Reshaping a minibinder against a Paramecium cyclin

A tyrosine in a loop, flanked by leucine and phenylalanine a little further along the chain, marked one edge of the site on this Paramecium cyclin. The starting design was a 79-residue minibinder that faced it with two helices. All structures and outcomes here were predicted by computer, and none was tested in the laboratory.

Target: MTSALDYNVDQTSEMFLKLSGQIIYRWNSSGKICKFSQRTLPKIGYSDYLKRLLLYSDCSIQCYAIVLIYLDRFTTKNEHLWLDQASLYTLTLVLLVICIKFWDDHKYQNKYFAKLGGISLRLLNEMELEVLELLNYDLFVSEDLIFRYMKYFS

Starting binder: REERIERLYKLFRKLFREVYIEFKKSGKGGEAYAKFLEIFREIWRGLNFFDDDDDDDDDDDELEEWLQEKLKEVREILQ

Structure prediction before any mutation:
Amino acid sequence: MTSALDYNVDQTSEMFLKLSGQIIYRWNSSGKICKFSQRTLPKIGYSDYLKRLLLYSDCSIQCYAIVLIYLDRFTTKNEHLWLDQASLYTLTLVLLVICIKFWDDHKYQNKYFAKLGGISLRLLNEMELEVLELLNYDLFVSEDLIFRYMKYFS
Amino acid sequence: REERIERLYKLFRKLFREVYIEFKKSGKGGEAYAKFLEIFREIWRGLNFFDDDDDDDDDDDELEEWLQEKLKEVREILQ
């Protein structure tokens, strides 16, 4: 699989932002309160947050394609949940951590990812398990589907 | 120490994917899938616990044996 160093971080981040925005727009019509709500909005904008995750998570670019697939599954399975802006940051981080643990090399402990994502280790640990439950552990993605998503990042 | 834990994680992820894919191919659902998810959940929590634990390095052989037993339980569901 192509490594993160073989493609443009800015282009990848902007395409991720575009595709995730389409998924979230479809989802956020419900008005129900999000279980992952946080009171602290990160200072960093979401696009720059995605760039930080891509640069410092040390994962292959296919993980970002899989995270988009997981985000789509999450929203489809939980269509009555609502995310505030801060919760979207955390959900993205958590999906990336789950993706790395299932698909890629596990080089860093959760405390590294918590620091990278700007949340407490306790919150990351709790949300990791909760997001897995809300995905019903539906983690497998076919190579064909990954390949189709990868075309948007190349 | 951290390299040994990472090697165990790499082994466990590989076995996980192989068994998970085998289960999805089997077509089993319902209670079999619920049992599989319960074991998968236990494995996921256990790996995170051992990954974060600083004081049990000497138990890596027990961790590997524990994981092999859990994967055996999953394979029995597939049969």

Each round edited the incumbent, the best design up to that point. Residues numbered up to 79 belong to the binder, and higher numbers to the cyclin.

Round 1 combined R13→K, F40→A and R41→Q, and computed binding fell steeply. On helix 1, R13 had lain against F102 and hydrogen-bonded to the D104 backbone. On helix 2, F40 had covered Y137 and L139, while R41 had paired with E133 and bonded to Y137. The model could not place the variant reliably, so the cause remained open.

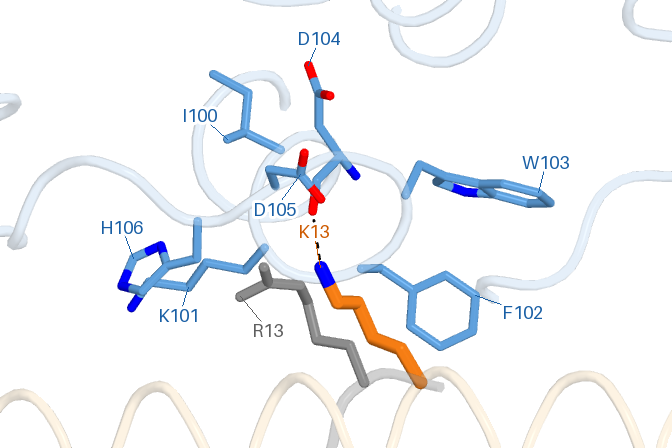
R13→K near target F102 and D104, with the old side chain gray, the new one orange and target residues blue. Dashes in these pictures mark polar contacts in a single prediction; the discussion ignores those that don't recur across predictions.

With Y9→F, R13→G and I21→Q, round 2 gave a poorer predicted binder. Y9 had rested on H106, and I21 had no lasting contact. Glycine removed the side chain at 13 and tends to loosen helices, but no dependable pose emerged to test that explanation.

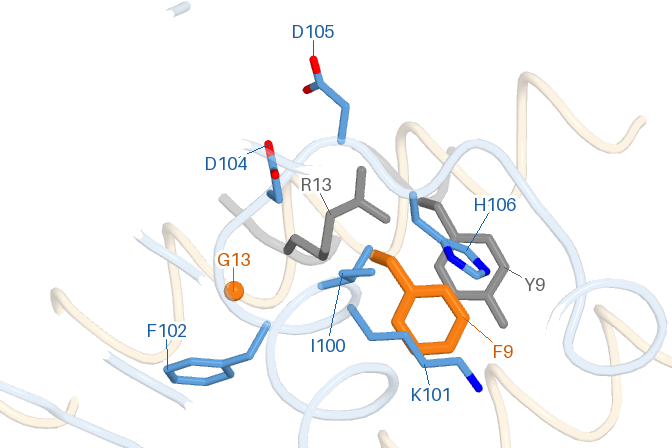
R13→G and Y9→F near target F102, D104 and H106.

N48→E and D52→E, in round 3, made the design far less likely to bind, by the model. N48 had hydrogen-bonded to K101 and E128, while D52 only grazed the target. A new negative charge beside E128 may have been repelled, though the placement was too uncertain to tell.

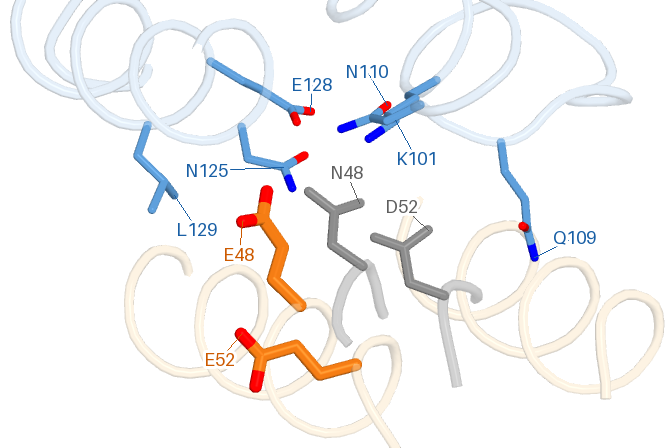
N48→E and D52→E near target K101, N125 and E128.

Round 4 tried E6→L and R45→H, and computed binding hardly moved. Leucine gave up the E6 hydrogen bond to the H106 backbone and merely brushed D105 and K107. Histidine rested on L129 as arginine had, and K10 gained contact with D105. The starting design stayed the incumbent.

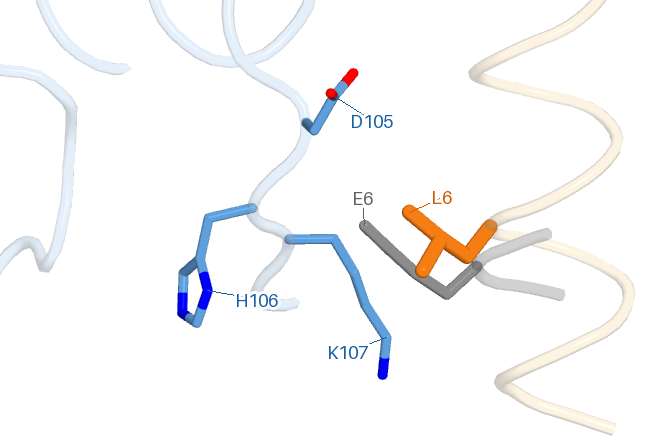
E6→L near target D105, H106 and K107.

In round 5, K10→P, I21→F and R45→W were computed to be unfavorable. Tryptophan kept the L129 contact and F21 skimmed F140, but the L37–Y137 contact and the N48–E128 and D51–Q109 hydrogen bonds disappeared. Position 10 stayed clear of the target, though proline could have distorted helix 1.

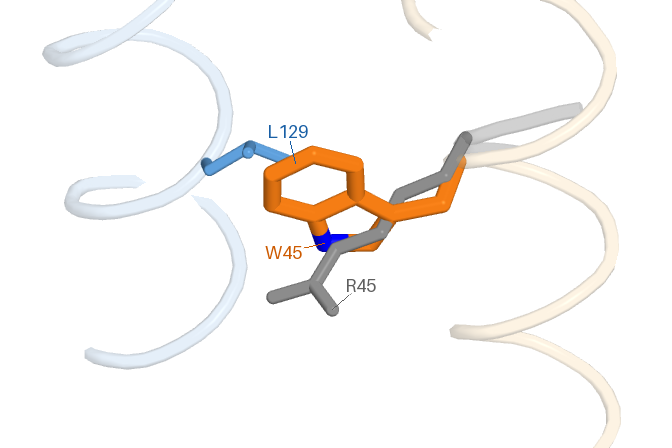
R45→W beside target L129.

Round 6 brought L37→S, R41→N and W44→Y, and the result was far inferior by the score. L37 and R41 had both leaned on Y137. W44 had nestled among I98, K101, L132 and L139 while hydrogen-bonding to E128. No trustworthy pose remained, perhaps because smaller side chains left this largely nonpolar patch poorly covered.

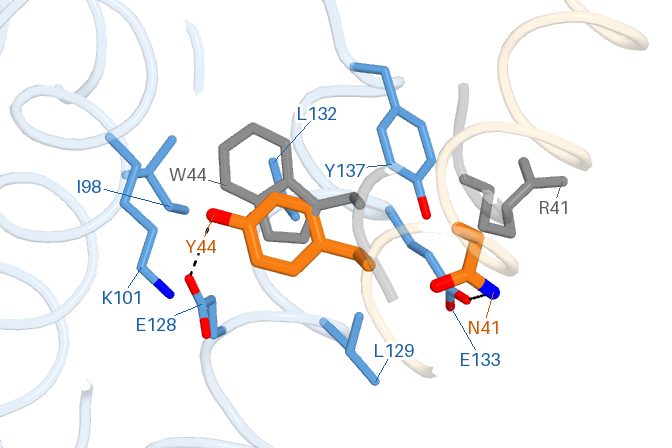
W44→Y and R41→N near target I98, K101, L132, E133 and Y137.

Computed binding went down with R13→F, W44→M and D51→A in round 7. The binder shifted, moving F13 away from F102 and D104 and onto K101 and L132. Methionine kept only L132 from the tryptophan's pocket, and alanine lost the D51 bonds to H106 and Q109. New contacts elsewhere apparently did not compensate.

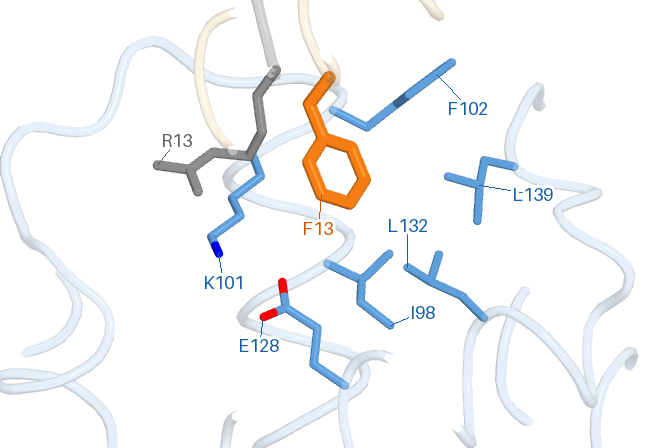
R13→F near target K101, F102 and L132, with the old binder superimposed on the new pose.

Round 8 tested Y9→F alone and produced a poorer predicted binder. The ring left H106 and made only glancing contact with K101. Since the hydroxyl was the sole difference, it probably helped seat the ring against this polar surface.

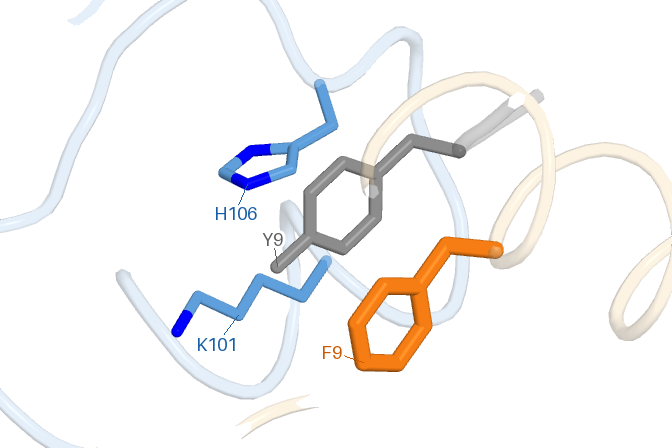
Y9→F near target K101 and H106.

Y20→L, in round 9, left the design less likely to bind, by the model. Tyrosine had packed against F140, which leucine scarcely reached. A new salt bridge from K24 to D138 seemingly could not replace that aromatic contact.

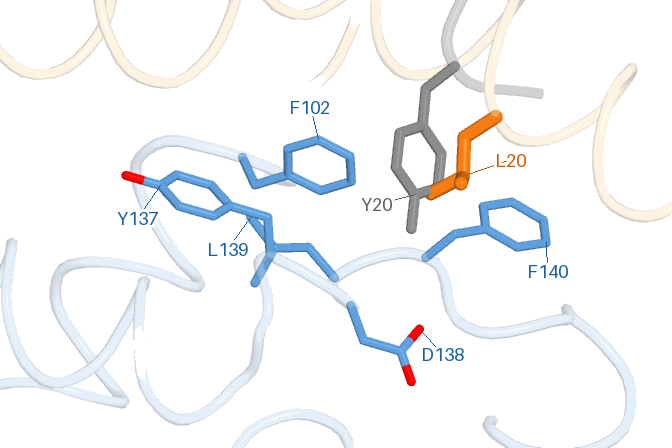
Y20→L near target D138, L139 and F140.

Round 10 paired F40→Q with N48→I, and computed binding went up. Glutamine kept Y137 but released L139. Isoleucine traded the hydrogen bonds to K101 and E128 for packing against N125, E128 and L129, plausibly a better match for a helix face bearing a leucine. W44 also reached Y137, while L37 slipped off it. Neither edit could be credited alone, and both entered the incumbent.

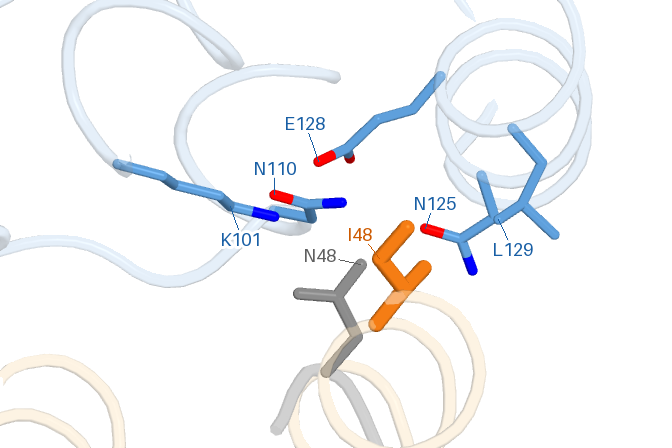
N48→I near target K101, N125, E128 and L129.

E6→S, L37→V and D52→A made a better predicted binder in round 11. E6 had only grazed H106 in the incumbent, whereas serine settled against K107. Valine restored packing on Y137, and alanine surrendered the D52 contact with L121 and hydrogen bond to N125. Meanwhile Y20 gained hydrogen bonds to the backbone of Y137 and L139. Smaller side chains may have let the helices sit closer, and all three edits were carried forward.

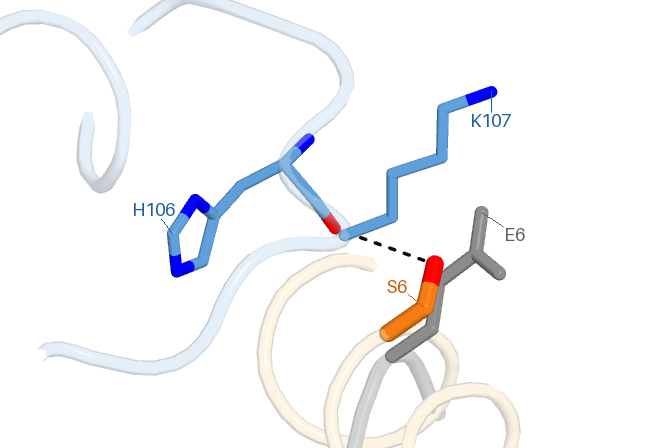
E6→S near target H106 and K107.

In round 12, R17→L and R41→V were computed to be strongly unfavorable. Leucine kept F102 and added F140, but valine touched only Y137, losing both the packing and the salt bridge with E133. The Y20 backbone bonds also vanished. Lost reach at 41 was a possible cause, inseparable here from the change at 17.

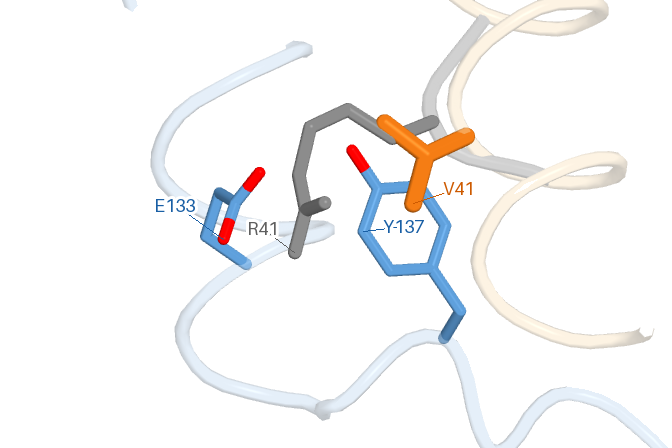
R41→V near target E133 and Y137.

Round 13, E2→L with F16→A, scored about level with the incumbent, which stayed. Leucine spread over K107, Y108 and Q109, where glutamate had just brushed Q109, and alanine still touched F102. R13 and R17 gained backbone hydrogen bonds as Y20 lost its own, so the changes may have cancelled.

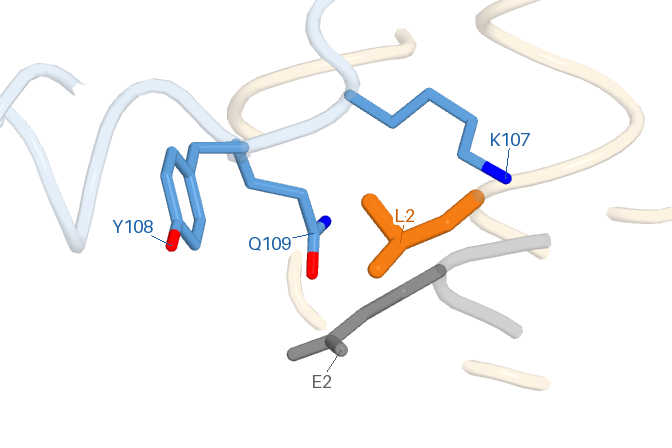
E2→L near target K107, Y108 and Q109.

Y9→Q and V37→S sent computed binding sharply down in round 14. In the incumbent, Y9 both packed on and hydrogen-bonded to K101, but glutamine rested on H106 instead. Serine lost hold of Y137. Either loss could have mattered.

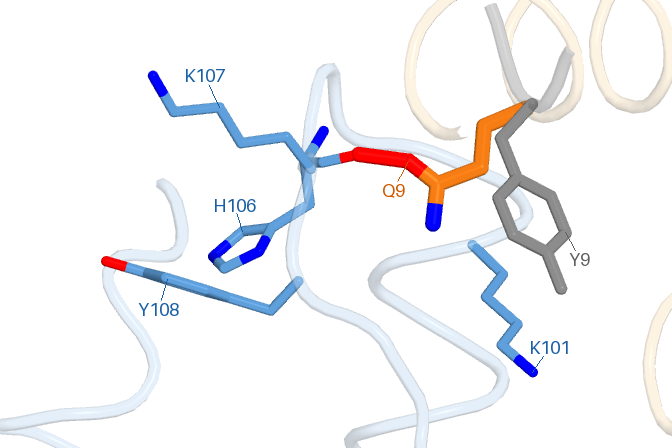
Y9→Q near target K101 and H106.

Round 15 made Y9→L and Y20→I, yielding a much poorer predicted binder. L9 lay against K107 rather than K101. I20 packed on F102 and F140 but had no hydroxyl to offer the backbone of Y137 and L139. As in rounds 8 and 9, a purely nonpolar side chain seemed an inadequate substitute for tyrosine.

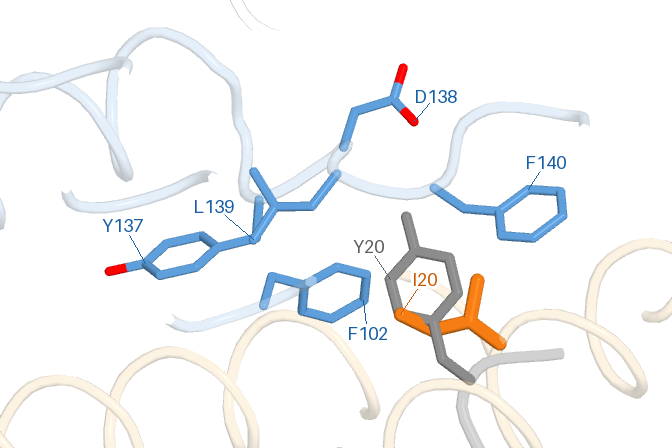
Y20→I near target F102, Y137, L139 and F140.

F16→V left computed binding essentially unchanged in round 16 and was not kept. Valine still met F102, suggesting that a ring was unnecessary here. R17 gained a bond to the F102 backbone, while the Y20 backbone bonds again dropped out.

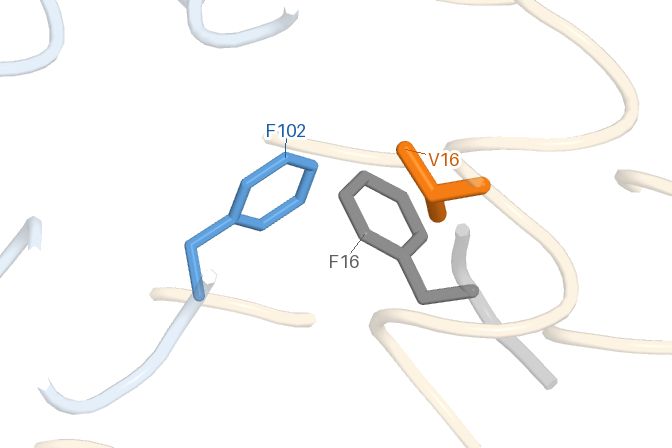
F16→V beside target F102.

After R41→Y in round 17, the design was about as likely to bind, by the model, and arginine stayed. Tyrosine gave up the salt bridge and the Y137 contact but lay across L129 and E133. Bulk and reach could apparently stand in for charge.

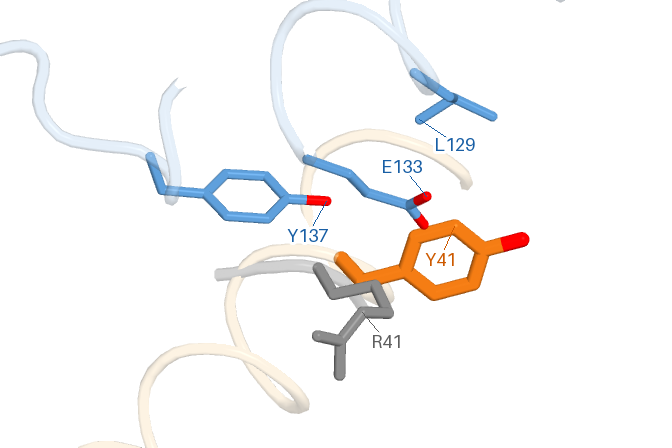
R41→Y near target L129, E133 and Y137.

Round 18 tried V37→T, which was computed to be neutral and was set aside. Threonine, branched like valine and similar in size, still packed on Y137. The R13–D104 and R41–Y137 contacts lapsed at no evident cost.

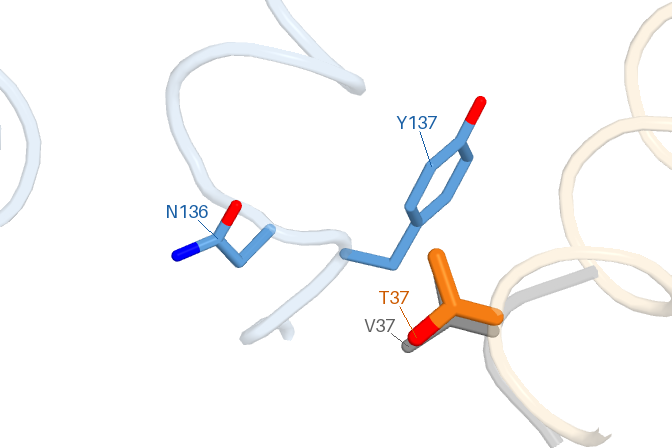
V37→T near target N136 and Y137.

With R13→Q in round 19, the design was superior by the score and became the incumbent. Arginine had stretched along K101 through D105, bonding to the D104 backbone and forming a salt bridge with D105. Glutamine lost that bridge but kept F102 and hydrogen-bonded to the backbone of I100, K101 and D104. Its shorter amide, able to both donate and accept hydrogen bonds, probably fitted this helix end and loop more neatly.

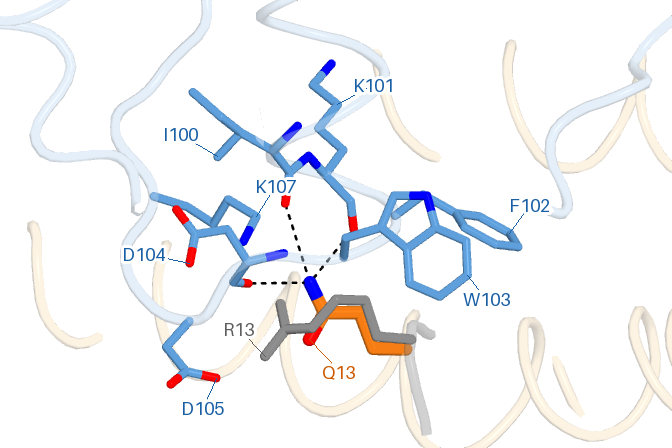
R13→Q near target I100, K101, F102, D104 and D105.

That design was the best overall and a far better predicted binder than the start, with a confidently modelled interface. It carried E6→S, R13→Q, L37→V, F40→Q, N48→I and D52→A.

Final binder: REERISRLYKLFQKLFREVYIEFKKSGKGGEAYAKFVEIQREIWRGLIFFDADDDDDDDDDELEEWLQEKLKEVREILQ

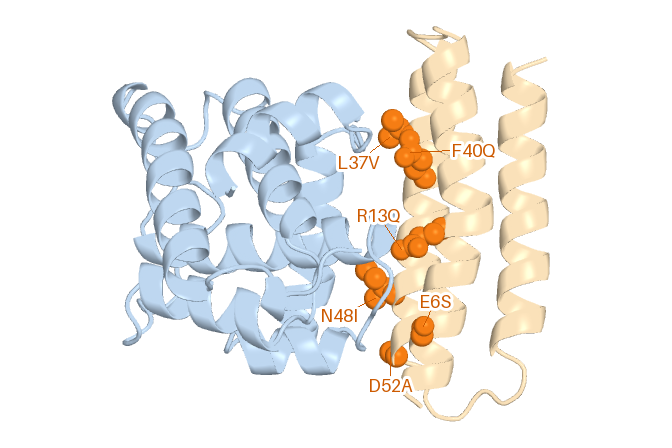
The final complex, with the target pale blue, the binder pale orange and side chains changed from the start as orange spheres.

On helix 1, the predictions favored a tyrosine at binder position 9 against target K101, a glutamine at 13 to meet the backbone from I100 to D104, and a tyrosine at 20 against F140 and its loop. F12, F16 and R17 gathered around F102, with room for a smaller residue at 16. On helix 2, they favored a small branched residue at 37 on Y137, a long or bulky one at 41 over E133, and isoleucine at 48 against L129, which arrived together with glutamine at 40. W44 stayed in the pocket formed by K101, L132, Y137 and L139, and D51, D54 and K24 added polar contacts at the edges.

The clearest thing to avoid, by these predictions, was replacing either tyrosine. Serine at 37, short side chains at 41, smaller residues at 44, glutamate at 48 and proline or glycine within helix 1 also appeared only in poorer predicted binders, though always alongside other edits.